# A nanobody against a DUF2283 domain-containing protein

The target is a DUF2283 domain-containing protein from Sphingobacteriaceae.

Target sequence: MFEVDNILAESPAFQIVLEFSCREIELDIVPHWYNRDNHCDFYIFQDGQELGTVICIDINEWEWVASIELRWLAQLIGNEIDWHYM

Starting nanobody, numbered sequentially rather than by an antibody scheme: EVQLVESGGGLVQPGGSLTLSCAASGFTFSIYNMAWYRQAPGKKRELVAGIMDDGGTKYMDSVKGRFTISRDNAKNSVYLQMNSLRAEDTAVYYCAAMQITSSSIVRYWGQGTLVTVSS

Co-folded model of the target and the binder:
């Protein structure tokens, strides 16, 4: 059996946990669908404070919308988003 | 074009072991996340284990410590080692390849391989 799932347009908000050394950081992820551009941005919050927005720009490539710094963090967040939708 | 072919299913007694294999083709295997799902009769398909392109793994709670997912990027293959099998592990097991794009989640499924755990 062979099929393709396409669910991002209706995705509710969810939480992820990042692990750094001995610490866990909990983030709230809010998908935001842009009908005009046919894509999804992921808004990132920590304890209610917006940290920024990440996007998947290519297969397994994640970056911040407004910054080229901290790409390693965007990739870590993107990996956890991948796990969420697994 | 994209193909996922599972093998290794069969009949096994409780407490036994099986190794499932999934051979992949038609995409760049090393950058895809891979997973094993299962579906028992009358139940929803559920994630059993996943393995990221970087080798990170996760397991459903009921299989932790008994099942091990692994991948061999040189052979374009993903494996599920199942030990200490129980009757509730009886299901059709599916290999899946998954990616998030800018606009969608794309998931490819294999045809499935039956695992029966019975005396």
């Amino acid at each position: 059996m062979f099929e393709v799932d396409n669910i991002l347009a209706e995705s509710p908000a969810f939480q992820i946990v990042l692990e750094f050394s001995c610490r866990e950081i909990e983030l709230d992820i809010v998908p935001h669908w842009y009908n005009r551009d046919n894509h999804c941005d992921f808004y990132i919050f920590q304890d209610g404070q917006e940290l920024g927005t990440v996007i998947c720009i290519d297969i397994n490539e994640w970056e911040w919308v407004a910054s080229i710094e901290l790409r390693w963090l965007a990739q870590l967040i993107g990996n956890e988003i991948d796990w969420h939708y697994m | 074009e994209v193909q996922l072919v599972e093998s290794g299913g069969g009949l096994v007694q409780p407490g036994g072991s099986l190794t499932l294999s999934c051979a992949a083709s038609g995409f760049t295997f090393s950058i895809y996340n891979m997973a094993w799902y299962r579906q028992a009769p009358g139940k929803k398909r559920e994630l059993v284990a996943g393995i990221m392109d970087d080798g990170g793994t996760k397991y459903m709670d009921s299989v932790k410590g008994r099942f091990t997912i692994s991948r061999d990027n040189a052979k374009n293959s993903v494996y599920l080692q199942m030990n200490s099998l129980r009757a509730e592990d009886t299901a059709v097991y599916y290999c899946a390849a998954m990616q998030i794009t800018s606009s969608s989640i794309v998931r490819y499924w294999g045809q499935g391989t039956l695992v029966t755990v019975s005396s």

All structures and outcomes are computed rather than measured, with each effect inferred by comparing predicted interfaces.

## CDR2 beside the target's Trp83

If the binder's lysine 58 is changed to arginine, the nanobody is predicted to bind the target better. Both side chains reach from CDR2 to form a salt bridge with the target's Glu80 and rest against its Trp83. Since the partners are the same, the gain may come from arginine's flat guanidinium group, which suits both a carboxylate and an aromatic ring. This variant replaces the starting design as the reference, the best design so far, on which the next trial builds.

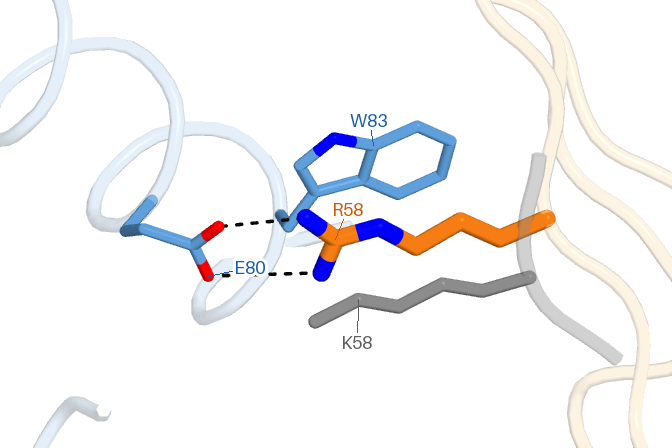
Lysine 58 to arginine beside the target's Glu80 and Trp83, with the old side chain gray, the new one orange and target residues blue. Throughout, dashed lines are the polar contacts of just the one model drawn; only those that persist from model to model count as bonds in the text.

Predicted binding after changing glycine 50 to phenylalanine is sharply reduced. Gly50, in the binder's CDR2, only grazes the target's Trp83, and with phenylalanine the complex cannot be modelled with confidence. There is probably too little room here for a ring, and the reference keeps glycine.

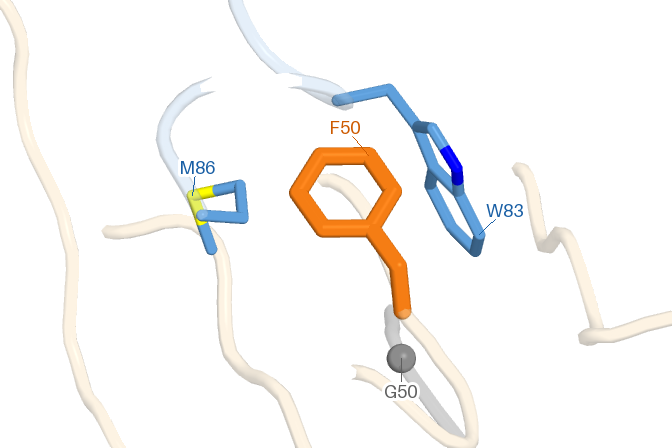
Glycine 50 to phenylalanine, with the target's Trp83 and Met86.

## Hydrophobic contacts of CDR3 and CDR1

Under the substitution of isoleucine 100 to valine, the interface is expected to become neither stronger nor weaker. Ile100 of CDR3 nestles among the target's Cys56, Trp62, Ile81, Asp82 and Tyr85, whereas the shorter valine reaches only the two aromatics. Elsewhere, the binder's Met98 loses the target's Tyr85 and its Ser103 loses the target's Asn38, while framework Trp109 gains a hydrogen bond to the target's Glu3. The aromatic contacts may be the ones that matter most at position 100. Isoleucine stays.

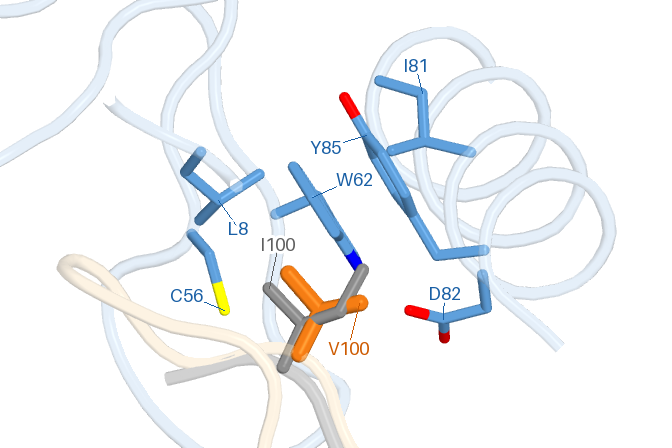
Isoleucine 100 to valine among the target's Cys56, Trp62, Ile81, Asp82 and Tyr85.

For isoleucine 31 to tyrosine, the predicted binding outlook is likely neutral. Either CDR1 side chain lies against the target's Ile59, which suggests that a ring can supply this nonpolar contact as well as a branched chain can. A backbone hydrogen bond between the binder's Ser102 and the target's Cys40 disappears without evident net cost. The reference is unchanged.

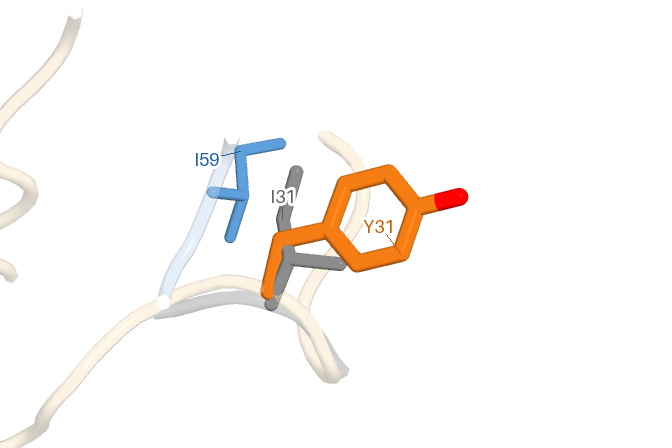
Isoleucine 31 to tyrosine next to the target's Ile59.

Against the target, isoleucine 105 to glutamate makes for a far worse binder in the prediction. Ile105 of CDR3 sits against the target's Ile7 and Tyr85, and the glutamate variant has no reliable bound arrangement. A likely reason is the cost of stripping water from a carboxylate to set it against nonpolar side chains. The substitution is dropped.

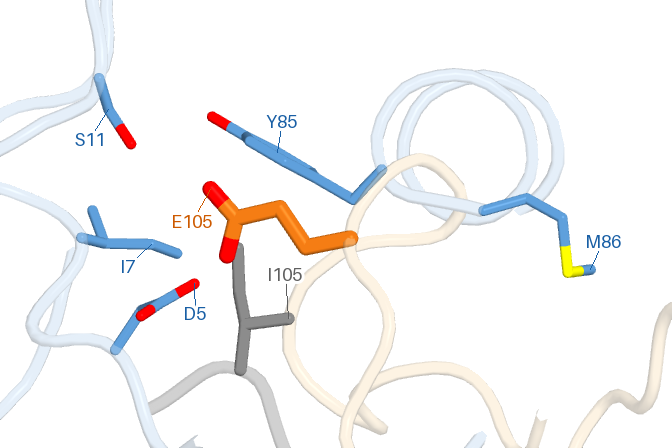
Isoleucine 105 to glutamate, laid onto the reference's pose, with the target's Asp5, Ile7, Ser11, Tyr85 and Met86.

If serine 103 to histidine and isoleucine 105 to methionine are made together, the nanobody is predicted to bind about equally well. The binder's Ser103 leans on the target's Asn38, whereas histidine only skims that residue and its neighbours. Methionine keeps the contacts with the target's Ile7 and Tyr85 and adds Leu8, consistent with a site that asks for hydrophobic character more than an exact shape. The backbone of the binder's Ser102 gains hydrogen bonds to the target's His39 and Cys56, while the binder's Ile100 loses the target's Ile81. Opposing effects could be cancelling, and neither substitution is kept.

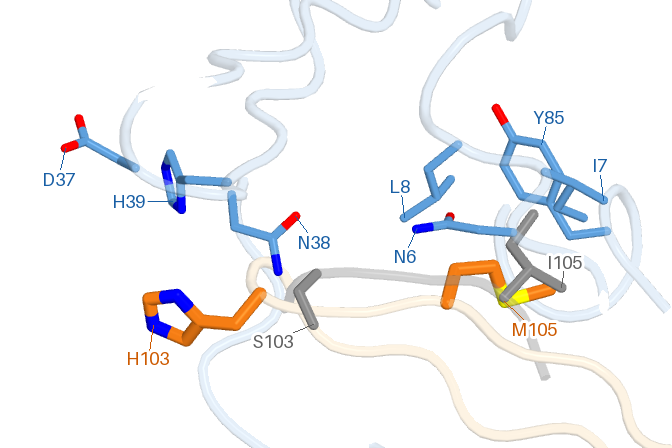
Serine 103 to histidine and isoleucine 105 to methionine, with the target's Ile7, Leu8, Asp37, Asn38, His39 and Tyr85.

Computed binding after changing valine 106 to glutamine is essentially unchanged. This CDR3 valine just brushes the target's Val4, and glutamine makes an equally faint contact with the target's Asp5. In this reference the position seems to contribute little, and valine remains.

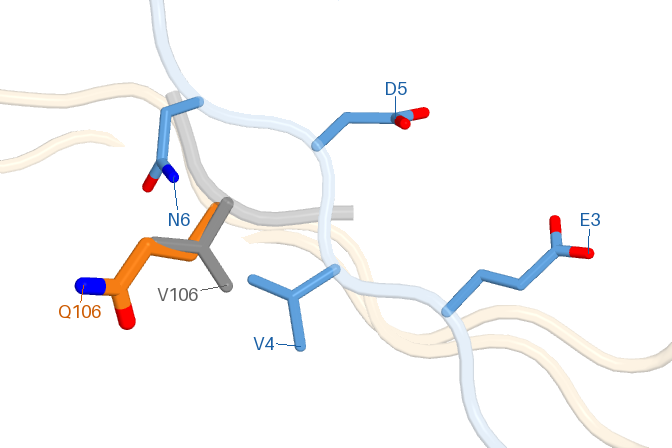
Valine 106 to glutamine beside the target's Glu3, Val4, Asp5 and Asn6.

## Along the target's C-terminal helix

Under the substitution of arginine 58 to aspartate, the interface is expected to become much weaker. Arginine pairs with the target's Glu80 and lies on its Trp83, while the aspartate variant cannot be placed with confidence. Aspartate would bring a like charge toward the glutamate and offer little surface to the ring. The three residues seen here point to a need for a long, positive side chain, and arginine is retained.

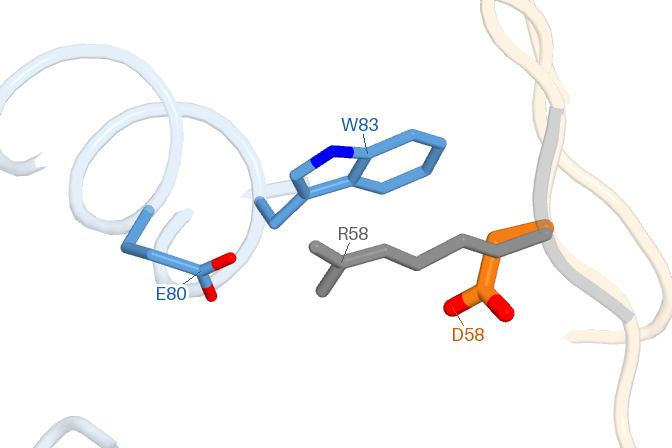
Arginine 58 to aspartate, laid onto the reference's pose, with the target's Glu80 and Trp83.

For methionine 98 to serine, the predicted binding outlook is positive. Met98 of CDR3 touches the target's Asp82, Tyr85 and Met86, and serine keeps only Met86. The binder's Ser102 trades its backbone hydrogen bond with the target's Cys40 for contact with Ile57, and framework Trp109 meets the target's Asp5. The binder's Leu47 and Ser103 lose the target's Met86 and Asn38, respectively. These contacts do not readily explain the gain, though a smaller side chain may let the loop settle more comfortably. The variant becomes the reference.

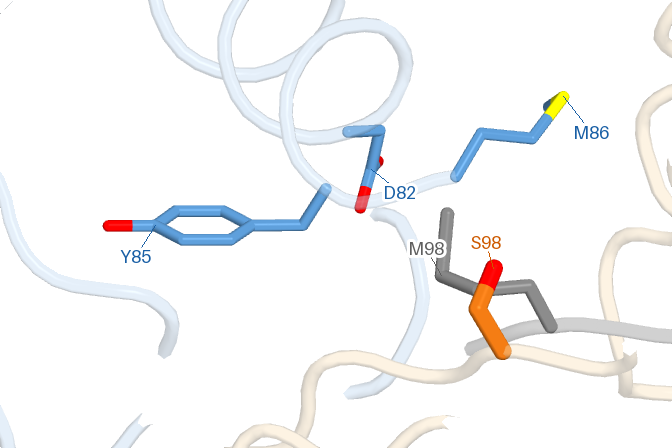
Methionine 98 to serine, with the target's Asp82, Tyr85 and Met86.

Against the target, methionine 52 to tryptophan is predicted to make for a far worse binder. Met52 of CDR2 fits against the target's Asp82, Trp83 and Met86, and no dependable complex emerges with tryptophan. A flexible chain can presumably follow this surface where a rigid double ring cannot. The reference stands.

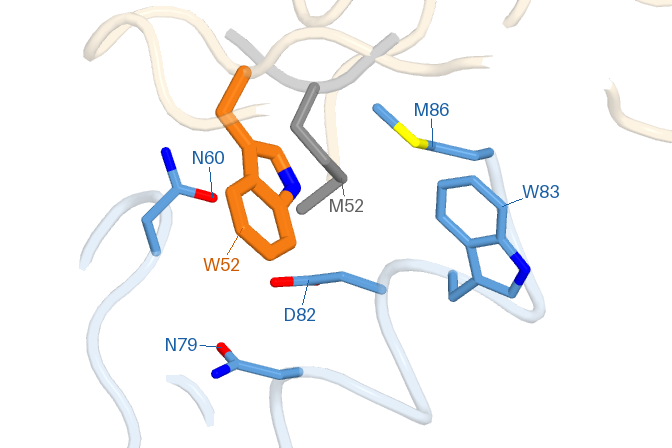
Methionine 52 to tryptophan, with the target's Asn60, Asn79, Asp82, Trp83 and Met86.

## The target's N-terminus and its segment around Ile57

If valine 106 to glutamine is made in the reference that now carries Ser98, the nanobody is predicted to bind worse. Valine here lightly touches the target's Val4, Asp5 and Ile7, while glutamine finds no lasting partner. The binder's Ile105 gains contact with the target's Trp33, but framework Tyr37 loses its packing against the target's Met86, and framework Trp109 its hydrogen bond to the target's Asp5. A substitution that is neutral in one background can thus be costly in another, perhaps because the loop sits differently. Valine stays.

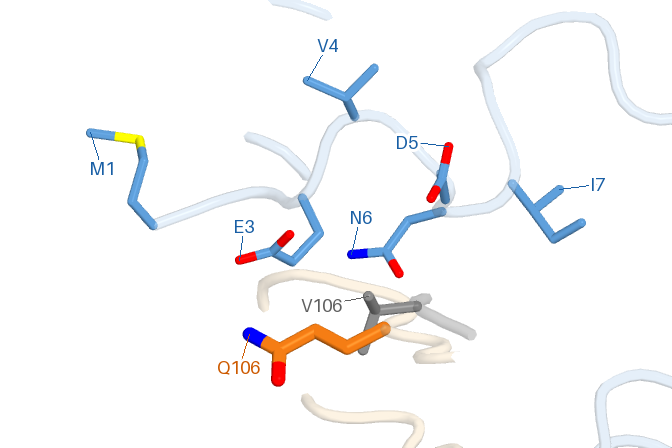
Valine 106 to glutamine, with the target's Met1, Glu3, Val4, Asp5, Asn6 and Ile7.

Modelled binding after changing serine 102 to methionine is about the same. Both CDR3 residues contact the target's Ile57, and the longer chain finds no further partner, so added hydrophobic length seems to offer little. The substitution is not carried forward.

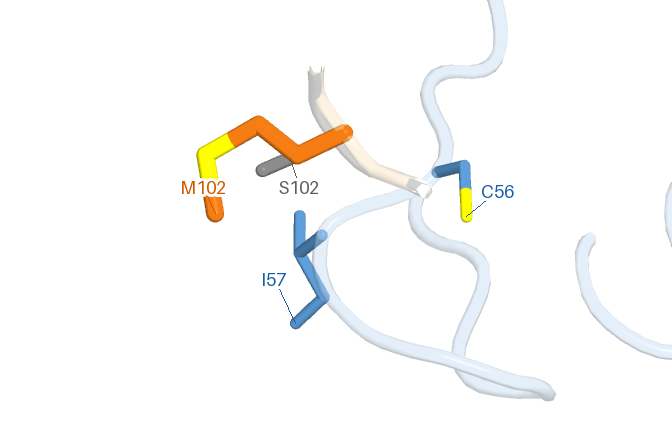
Serine 102 to methionine beside the target's Cys56 and Ile57.

Under the paired substitutions asparagine 33 to histidine and glutamine 99 to valine, the interface is expected to be about as strong as before. In CDR1, histidine keeps asparagine's contact with the target's Met86 and adds Asp82. In CDR3, valine rests on the target's Ile59 just as glutamine does. The binder's Ser103 regains the target's Asn38, while framework Trp109 stops packing against the target's Asp5. With the main partners preserved, the pair appears tolerated, but it is not adopted.

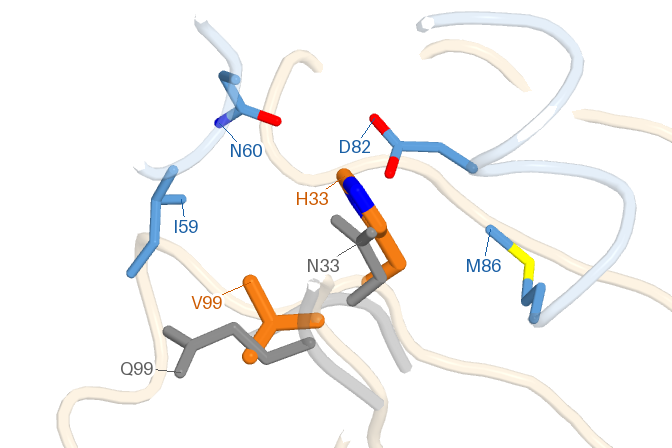
Asparagine 33 to histidine and glutamine 99 to valine, with the target's Ile59, Asn60, Asp82 and Met86.

## Around the target's Asp82 and Trp83

For methionine 52 to lysine with glycine 56 to arginine, both in CDR2, the predicted binding outlook is likely neutral. Lysine gives up the target's Met86 but keeps Trp83, forms a salt bridge with Asp82 and donates a hydrogen bond to Asn60. Where glycine only grazes the target's Trp83, arginine makes a hydrogen bond to its Asn79. The binder's Asn33 also gains a hydrogen bond to the target's Asp82. These polar contacts may only repay the cost of displacing water, and the reference is unchanged.

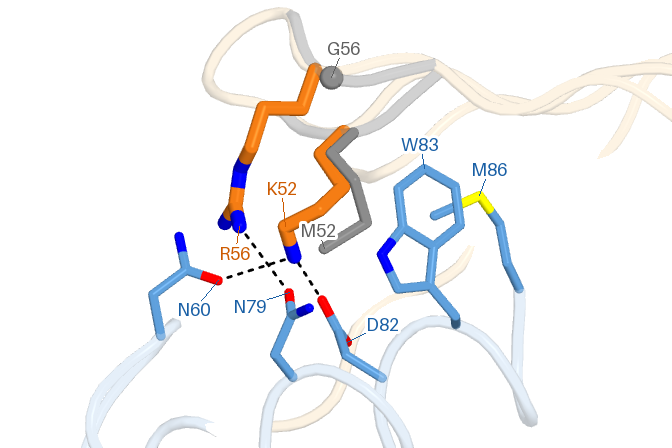
Methionine 52 to lysine and glycine 56 to arginine, with the target's Asn60, Asn79, Asp82, Trp83 and Met86.

Against the target, glycine 56 to tyrosine with serine 98 to threonine makes for a worse predicted binder. Tyrosine makes fuller contact with the target's Trp83 than glycine does, and threonine touches the target's Met86 as serine does, so the contacts do not explain the loss. Reduced flexibility in CDR2 or extra bulk in CDR3 could be responsible, and the trial cannot separate them. Both substitutions are dropped.

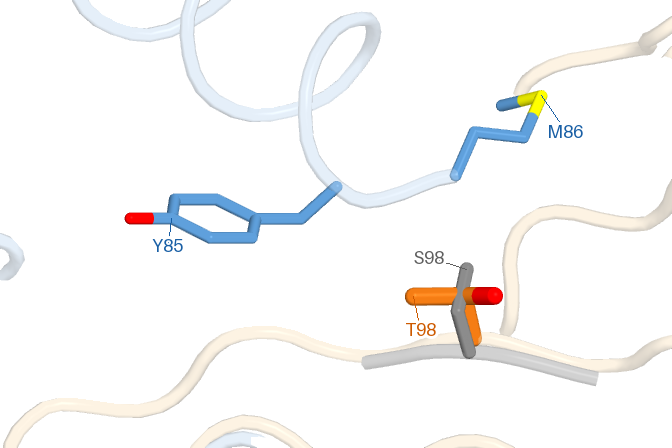
Serine 98 to threonine beside the target's Tyr85 and Met86.

If methionine 52 to lysine is combined with serine 102 to proline, the nanobody is predicted to bind better. Lysine again loses the target's Met86, keeps Trp83 and forms a salt bridge with Asp82, which also accepts a new hydrogen bond from the binder's Asn33. Proline extends serine's contact with the target's Ile57 to the flanking Cys56 and Asp58, and may stiffen CDR3 against this strand. Neither substitution is tested alone, so the credit belongs to the pair, and both are kept.

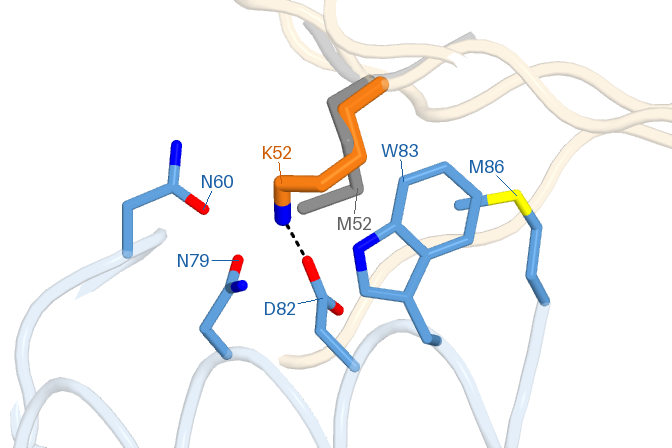
Methionine 52 to lysine, with the target's Asn60, Asn79, Asp82, Trp83 and Met86.

## The whole interface

The best design of the series carries Lys52, Arg58, Ser98 and Pro102. It ranks far above the starting nanobody in predicted binding, and its interface is modelled with moderate confidence.

Final sequence: EVQLVESGGGLVQPGGSLTLSCAASGFTFSIYNMAWYRQAPGKKRELVAGIKDDGGTRYMDSVKGRFTISRDNAKNSVYLQMNSLRAEDTAVYYCAASQITPSSIVRYWGQGTLVTVSS

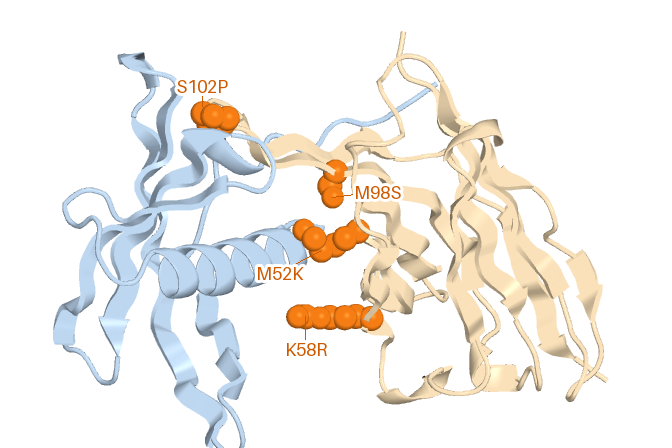
The final complex, with the target pale blue, the binder pale orange and the side chains that differ from the start as orange spheres.

The predictions favor a binder that meets the target's acidic C-terminal helix with long, flexible side chains. Binder position 58 does best with arginine, facing the target's Glu80 and Trp83. Position 52 accepts methionine or lysine beside the target's Asp82, and the best combination pairs that lysine with a proline at binder position 102. Near the target's Met86, a small serine is preferred to methionine at binder position 98.

In CDR3, the predictions favor hydrophobic contacts: isoleucine or valine at 100 against the target's Trp62 and Tyr85, and isoleucine or possibly methionine at 105 against its Ile7 and Tyr85. Binder positions 31 and 99, both on the target's Ile59, appear more permissive. The features to avoid in the binder are large rings at 50 and 52, negative charge at 58 and 105, glutamine at 106 once Ser98 is present, and the pairing of Tyr56 with Thr98.